# An antibody Fv against a bacterial thioredoxin family protein

Target, a thioredoxin family protein from bacteria: MSSTWSCEAESAVKIQILGTGCAKCQKLAQVAEQAAGELGLAYEMEKVTDPMRMAQMGVMRTPALAVDGVVKLSGRVPEAAELKLLLGAPR

Starting Fv, numbered sequentially along each chain: VH: EVQLVQSGAEVKKPGESLKISCKGSGYTFTNQYIGWVRQMPGKGLEWMGDIWINISETYYSEKFKVQVTISADKSISTAYLQWSSLKASDTAMYYCARHKGPRIFAFAYWGQGTLVTVSS VL: DIVMTQTPLSLSVTPGQPASISCRSSQSLVEYYDKILLHWYLQKPGQSPQLLIYEVSNRFEGVPDRFSGSGSGTDFTLKISRVEAEDVGVYYCMQEDSESSTFGQGTKVEIK

Folding the sequences together gives this model.
Amino acid sequence: MSSTWSCEAESAVKIQILGTGCAKCQKLAQVAEQAAGELGLAYEMEKVTDPMRMAQMGVMRTPALAVDGVVKLSGRVPEAAELKLLLGAPR
Amino acid sequence: EVQLVQSGAEVKKPGESLKISCKGSGYTFTNQYIGWVRQMPGKGLEWMGDIWINISETYYSEKFKVQVTISADKSISTAYLQWSSLKASDTAMYYCARHKGPRIFAFAYWGQGTLVTVSS
Amino acid sequence: DIVMTQTPLSLSVTPGQPASISCRSSQSLVEYYDKILLHWYLQKPGQSPQLLIYEVSNRFEGVPDRFSGSGSGTDFTLKISRVEAEDVGVYYCMQEDSESSTFGQGTKVEIK
Repeated sequence: MSSTWSCEAESAVKIQILGTGCAKCQKLAQVAEQAAGELGLAYEMEKVTDPMRMAQMGVMRTPALAVDGVVKLSGRVPEAAELKLLLGAPR
Repeated sequence: EVQLVQSGAEVKKPGESLKISCKGSGYTFTNQYIGWVRQMPGKGLEWMGDIWINISETYYSEKFKVQVTISADKSISTAYLQWSSLKASDTAMYYCARHKGPRIFAFAYWGQGTLVTVSS
Repeated sequence: DIVMTQTPLSLSVTPGQPASISCRSSQSLVEYYDKILLHWYLQKPGQSPQLLIYEVSNRFEGVPDRFSGSGSGTDFTLKISRVEAEDVGVYYCMQEDSESSTFGQGTKVEIK
């Protein structure tokens, strides 16, 4: 059950993993957790598996990662260093 | 009135670099995929790759992933296909194409094509 | 990459007669929000390709209703109920999936 909120945290980042739960999707989630942890981010992770929701976000290629509803990458699993840059960018 | 207008025909020698363009108009450029398709003389269509303009992510056919670079410049609504060193076998017609809409992933709009001729 | 195989590669049709083109994928195309991203294109002589059918069975704007598409899994079909002279050209199926996109090798349709 995903947490409904953490708005009181000073910058809780919503990390969304878009995909069907495949091996690449699980690995992207692991790399994202590693990157967020190395940055010291307060974050919430949501797995988005509904194809309609993915299409509404414009995602054709999975897995994809979104931060606060904004897609940052699609169709690949990057190294943690790249994700740290994406997660560390101003919101 | 969606239009994709490609740069003009090119005549090049082996080893030269080349960057051809595909300029979009009549729509919001950033939330679209622009694909590149090769057609060698007398041959069929080959998907080379595409770019999701929104996040500048590129996707390549295995055949083409080390041969060309796909890119875009959002500020002028233009996608590019680029070679660092052309070969005679790159002689072909090159089309760009755009999906029908944000949720409909079918190439509905096509450029007029750019003929690239590479000969010594 | 998924391989798309079309049959026949060439088809000669008497005007007014039906035509059928088959497209087979190397693996099942069930993909996205209950839609199969399998499309059909026509390239008339000297022209850019044009979209005919998208997502298996939807006719693109302006495409005559004599064109229809069907199929599922690995087997897809484009049918032309009555071939006209303007239908001459090369027909391509194409799939799009989460990793790549692939054209079939094409089916040349001629009037005879």

Every structure and every effect described here comes from a computational prediction, and nothing has been measured in a laboratory.

## H:E57->L

The change H:E57->L is predicted to weaken binding greatly (H: and L: mark the antibody's heavy and light chains, while target residues have no prefix). In the starting design, this CDR-H2 glutamate lies against L73 and R76 and forms a salt bridge with R76. Leucine offers nonpolar surface but cannot pair with arginine, so the missing charge is a likely cause, although the mutant's placement on the target is uncertain. The starting design remains the current lead.

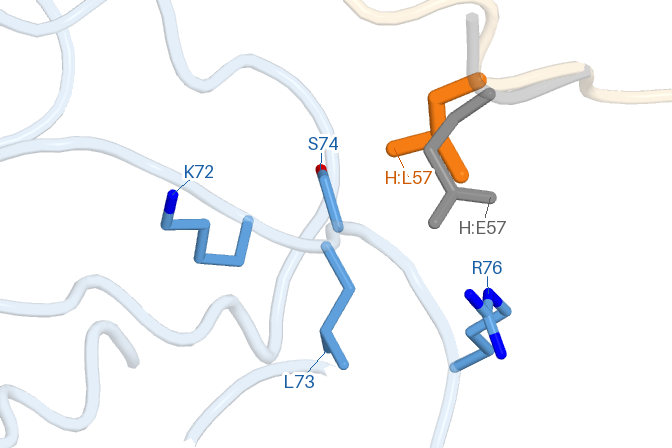
H:E57->L overlaid on the earlier pose near K72, L73, S74 and R76, with the old side chain gray, the new one orange and target residues blue. These views use one predicted model apiece and draw its polar contacts as dashes; the text follows the consensus of the predictions, so the two can differ.

## H:W52->Y + H:I55->T

Together, H:W52->Y + H:I55->T are predicted to weaken binding, and neither is kept. In CDR-H2, H:W52 spans G58 and V59 in a target loop and V71 and S74 in a strand, while H:I55 covers V71 and L73. Both replacements are smaller and carry a hydroxyl, which may suit this largely nonpolar patch less well. The mutant has no reliable bound model, and this pair alone cannot separate the two effects.

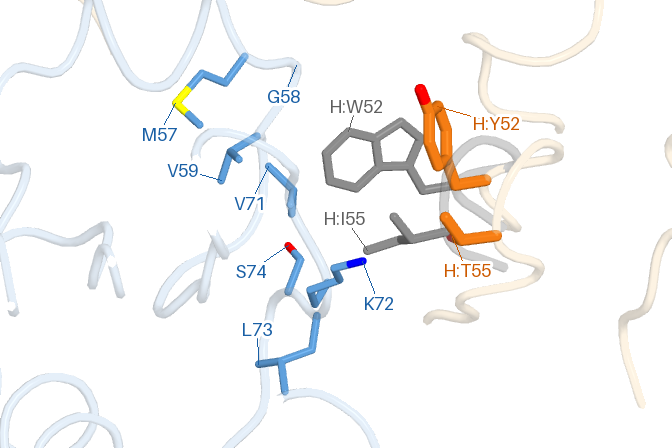
H:W52->Y + H:I55->T superimposed on the earlier pose beside G58, V59, V71, L73 and S74.

## H:F105->M + L:S101->R

The mutant H:F105->M + L:S101->R has weaker predicted binding and is set aside. In the current lead, H:F105 of CDR-H3 rests on M60, and L:S101 of CDR-L3 hydrogen-bonds to R61. Methionine gives up a flat aromatic face, and arginine brings a positive charge close to R61. Either could be costly, but the new contacts cannot be assigned with confidence.

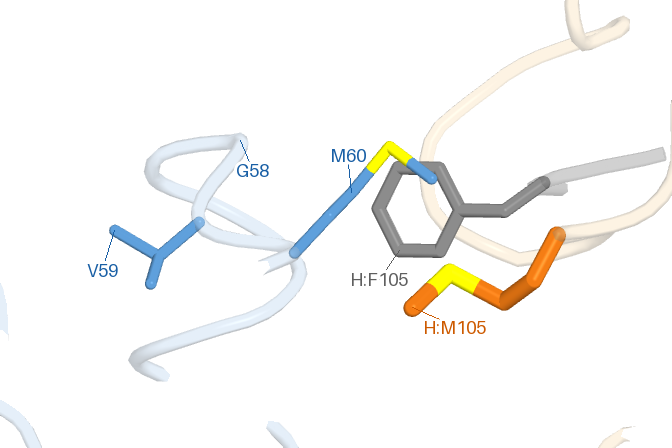
H:F105->M shown with G58, V59 and M60.

## L:Y33->W

L:Y33->W is predicted to weaken binding, so the tyrosine stays. This CDR-L1 residue sits against P51, M52 and A55 on a target helix. Tryptophan is also aromatic, but it is bulkier and lacks the hydroxyl. A poorer fit against the helix is plausible, though the mutant's geometry is too uncertain to show it.

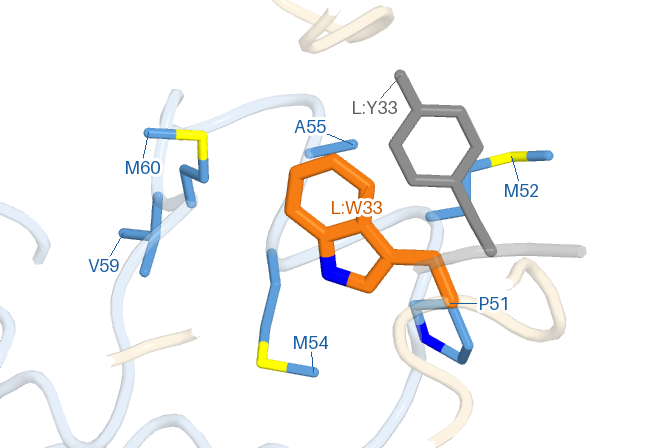
L:Y33->W beside P51, M52, M54, A55, V59 and M60.

## L:E99->S

The single change L:E99->S is predicted to weaken binding, leaving the current lead in place. The CDR-L3 glutamate forms a salt bridge with K24, and its backbone hydrogen-bonds to R61. Serine could in principle keep the backbone bond but cannot supply the charge. Losing the K24 pairing may explain the result in this setting, although no dependable complex is available to check.

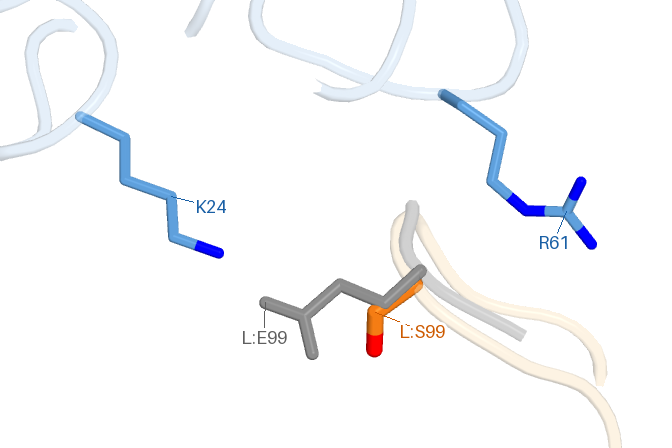
L:E99->S shown with K24 and R61.

## H:W52->Y

On its own, H:W52->Y is predicted to leave binding about the same, and it is not adopted. Tyrosine retains the contact with V71 but gives up those with G58, V59 and S74. Elsewhere, H:Y33 trades its hydrogen bond to the G58 backbone for one to the R61 backbone and also leans on R61. H:I55 reaches K72, while L:Y32 loses its bond to the V59 backbone.

These gains and losses may roughly cancel. The result also points to H:I55->T as the harmful member of the earlier pair, at least alongside H:Y52.

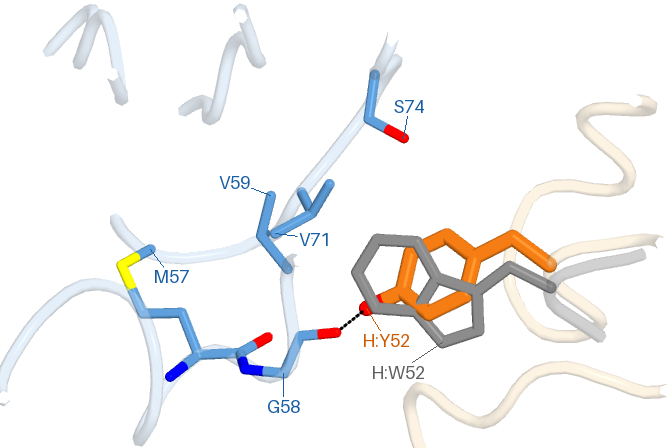
H:W52->Y among M57, G58, V59, V71 and S74.

## L:Y33->W + L:E96->F

Combining L:Y33->W + L:E96->F is predicted to weaken binding, and the pair is dropped. L:Y33 normally meets the helix at P51, M52 and A55, while L:E96 in CDR-L3 lies against M60. Phenylalanine is generally a good partner for methionine, but here it does not make up for the tryptophan, which is already unfavorable alone. The bound arrangement is unresolved, and the effect of phenylalanine by itself is unknown.

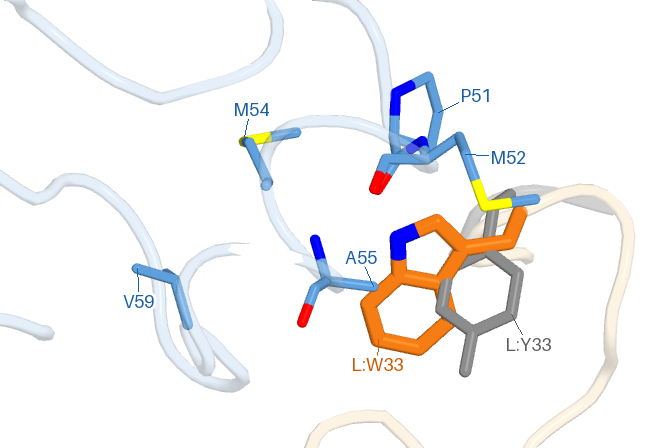
L:Y33->W overlaid on the earlier pose next to P51, M52, M54, A55 and V59.

## H:F105->Y

Adding a hydroxyl through H:F105->Y is predicted to weaken binding, so phenylalanine is retained. The original ring contacts the nonpolar side chain of M60. A hydroxyl could crowd this site or be buried without a partner, but the mutant is not positioned reliably enough to tell. The earlier mutant containing H:F105->M is also consistent with a preference for a plain aromatic ring.

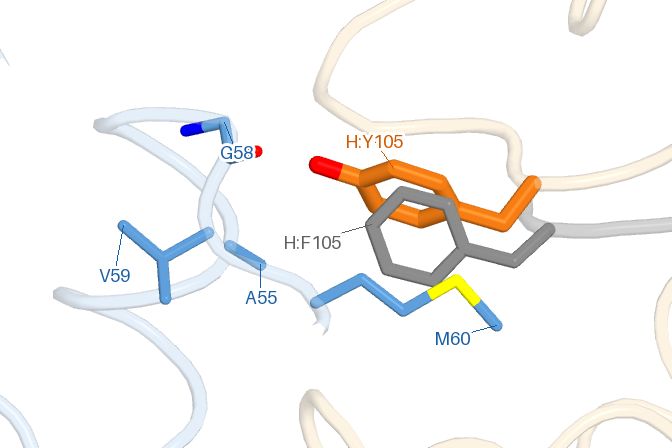
H:F105->Y near A55, G58, V59 and M60.

## H:W52->R + L:S100->G

With H:W52->R + L:S100->G, predicted binding weakens and the current lead stands. H:W52 covers G58, V59, V71 and S74, whereas L:S100 only grazes R61. Arginine puts a flexible, charged group where a broad ring sat, and glycine may loosen CDR-L3. Neither change is isolated and the mutant's contacts are uncertain, so both explanations remain open.

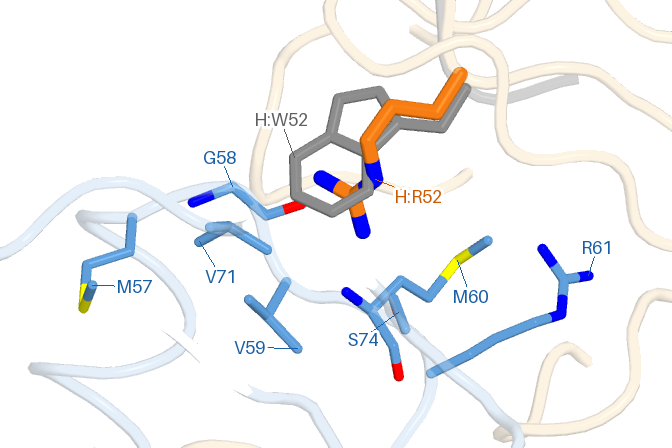
H:W52->R superimposed on the earlier pose with the M57 to R61 segment, V71 and S74.

## L:E96->Q + L:E99->S

The pair L:E96->Q + L:E99->S is predicted to strengthen binding, and this mutant becomes the current lead. Its contacts do not explain the gain. L:Q96 only brushes M60, where the glutamate made fuller contact, and L:S99 gives up the K24 salt bridge and the backbone hydrogen bond to R61. The contact of H:H99 with M60 and the bond from L:S101 to R61 also disappear.

Because L:E99->S alone is unfavorable, the benefit points to L:E96->Q, at least when serine accompanies it. One interpretation is that a neutral amide is cheaper to bury near M60 than a charged carboxylate.

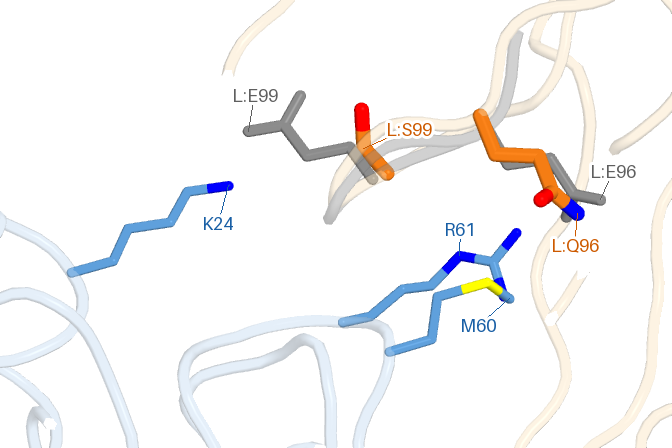
L:E96->Q + L:E99->S shown with K24, M60 and R61.

## H:W52->R + L:S99->D

Relative to the new lead, H:W52->R + L:S99->D is predicted to weaken binding sharply and is discarded. The mutant yields no trustworthy bound structure. It removes the tryptophan that bridges the target's loop and strand, and returns a negative charge to a position that only skims R61. Both mutants containing H:R52 fare poorly, which casts suspicion on arginine beside V59 and V71, though the aspartate may contribute.

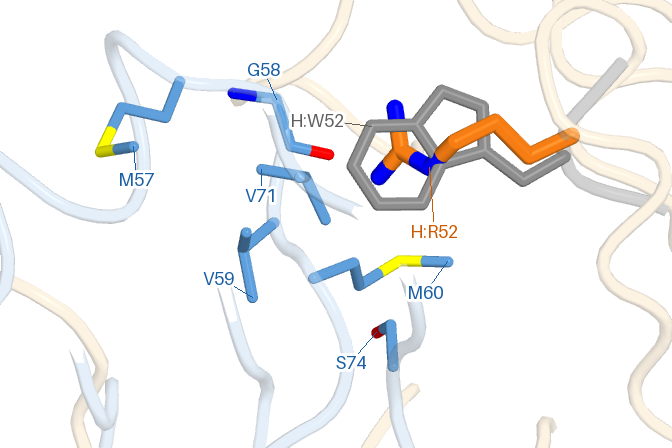
H:W52->R overlaid on the earlier pose beside M57, G58, V59, M60, V71 and S74.

## L:S98->Q

L:S98->Q is predicted to strengthen binding greatly and is carried forward. In the current lead, this CDR-L3 serine makes only marginal contact with R61 and T62. Glutamine lies along R61, hydrogen-bonds to it through its own backbone, and bonds to the backbone of T62. Farther away, H:I55 gains contact with K72.

The longer side chain probably spans a gap that serine cannot. Its amide can both donate and accept hydrogen bonds, which suits the exposed backbone of a loop.

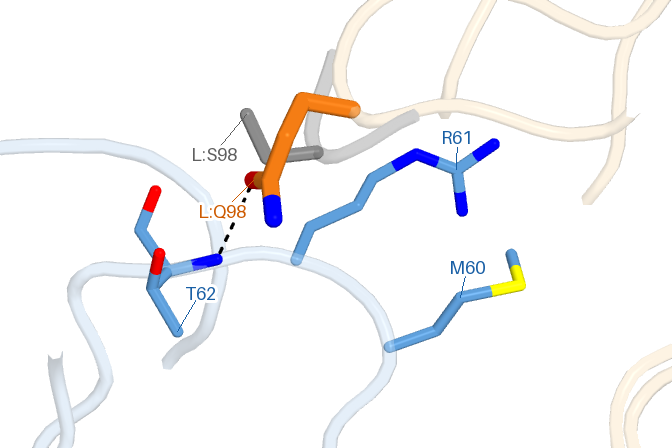
L:S98->Q alongside M60, R61 and T62.

## L:L37->W

The change L:L37->W is predicted to strengthen binding, and it joins the current lead. Leucine at this CDR-L1 position has no consistent contact with the target, whereas tryptophan reaches M60. Aromatic rings interact well with the polarizable, sulfur-containing side chain of methionine. The added contact appears to outweigh the loss of a hydrogen bond from H:E57 to the S74 backbone.

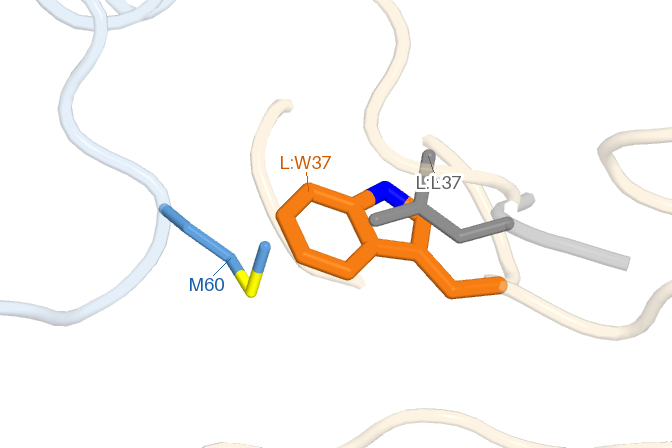
L:L37->W shown with M60.

## H:I55->H

For H:I55->H, the prediction is a large weakening of binding, so isoleucine stays. The original side chain covers V71 and L73. Histidine still touches V71 and hydrogen-bonds to its backbone, and H:N31 gains a bond to the M57 backbone. However, both H:H55 and H:E57 are now out of contact with L73.

Nonpolar coverage of this strand seems to be worth more than the added hydrogen bonds. That reading also fits the apparent cost of threonine, another polar replacement at this position.

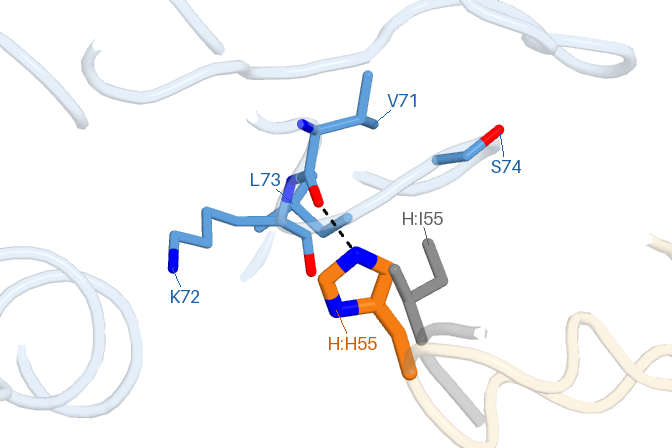
H:I55->H next to V71, K72, L73 and S74.

## H:E57->W

H:E57->W is predicted to weaken binding severely and is not kept. Tryptophan lies across L73, S74 and R76 and hydrogen-bonds to the S74 backbone, but the glutamate's salt bridge with R76 is gone. H:Y59 gains contact with G75 while losing its own bond to the S74 backbone. In CDR-H3, H:R103 parts from Q56 and H:F105 from G58.

Leucine and tryptophan differ widely in size and shape, yet both carry a large penalty here. Their shared inability to pair with the charge of R76 is the simplest explanation.

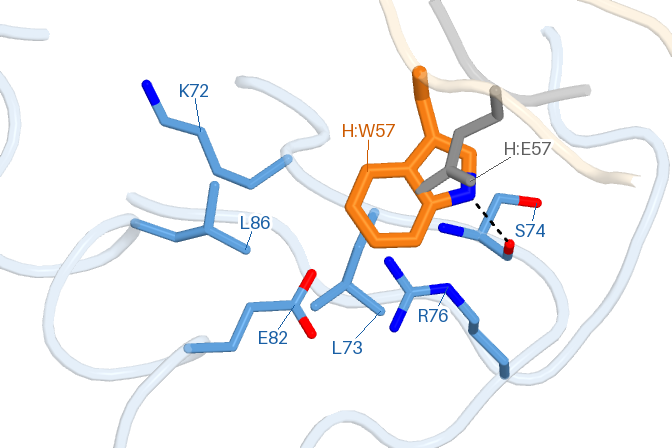
H:E57->W among K72, L73, S74, R76, E82 and L86.

## L:D34->P

Introducing proline through L:D34->P is predicted to weaken binding greatly, and the current lead is unchanged. The CDR-L1 aspartate only grazes P51, and proline is similarly peripheral to P51 and M52, so direct contacts explain little. Elsewhere, L:Y33 loses contact with V59, and L:Q98 loses its hydrogen bonds to the M60 backbone and to R61. New bonds from H:E57 to the S74 backbone and from L:S101 to R61 apparently do not compensate.

Proline restricts the backbone and has no amide hydrogen. It may therefore reshape CDR-L1 and disturb the way the light chain meets the target loop.

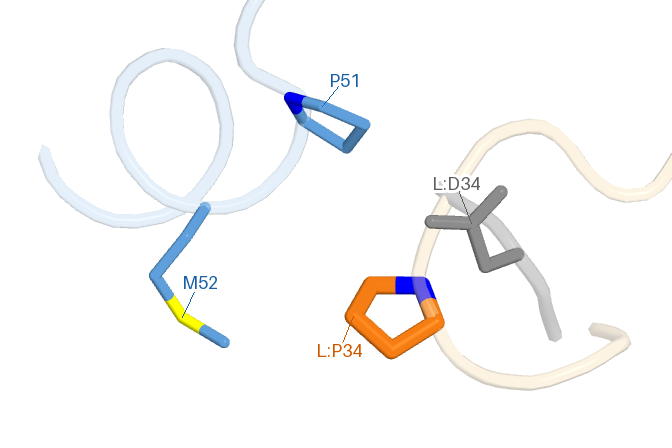
L:D34->P near P51 and M52.

## The resulting design

The best design overall carries L:L37->W + L:E96->Q + L:S98->Q + L:E99->S, with the heavy chain unchanged. It is predicted to bind far more strongly than the starting Fv, and its interface is modelled with confidence.

Final sequence: VH: EVQLVQSGAEVKKPGESLKISCKGSGYTFTNQYIGWVRQMPGKGLEWMGDIWINISETYYSEKFKVQVTISADKSISTAYLQWSSLKASDTAMYYCARHKGPRIFAFAYWGQGTLVTVSS VL: DIVMTQTPLSLSVTPGQPASISCRSSQSLVEYYDKIWLHWYLQKPGQSPQLLIYEVSNRFEGVPDRFSGSGSGTDFTLKISRVEAEDVGVYYCMQQDQSSSTFGQGTKVEIK

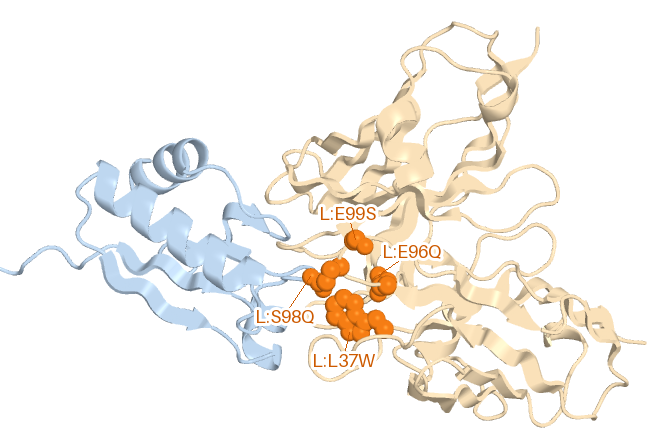
The whole final complex, with the target pale blue, the binder pale orange and the side chains that differ from the start as orange spheres.

## What this target wants from a binder

The predictions favor a binder that surrounds the target loop from G58 to T62 with aromatic rings and hydrogen-bonding groups. M60 is met by H:Y33, H:F105 and L:W37, and neutral glutamine is preferred to glutamate at nearby L:96, at least with serine at L:99. The loop's backbone takes hydrogen bonds from H:Y33, L:Y33 and L:Q98, where a long polar side chain does much better than serine. R61 forms a salt bridge with H:D50 and is flanked by H:Y59 and L:Q98.

Along the strand from V71 to S74, the predictions favor an aromatic residue at H:52, either tryptophan or tyrosine, and a nonpolar one such as isoleucine at H:55. Just beyond it, they favor glutamate at H:57 to pair with R76. Against the helix, tyrosine is preferred to tryptophan at L:33.

The largest predicted penalties from single changes come from removing the charge at H:57, placing histidine at H:55 and putting proline at L:34. A hydroxyl on the H:105 ring is also best avoided, as is probably arginine at H:52, although that change is seen only in combination.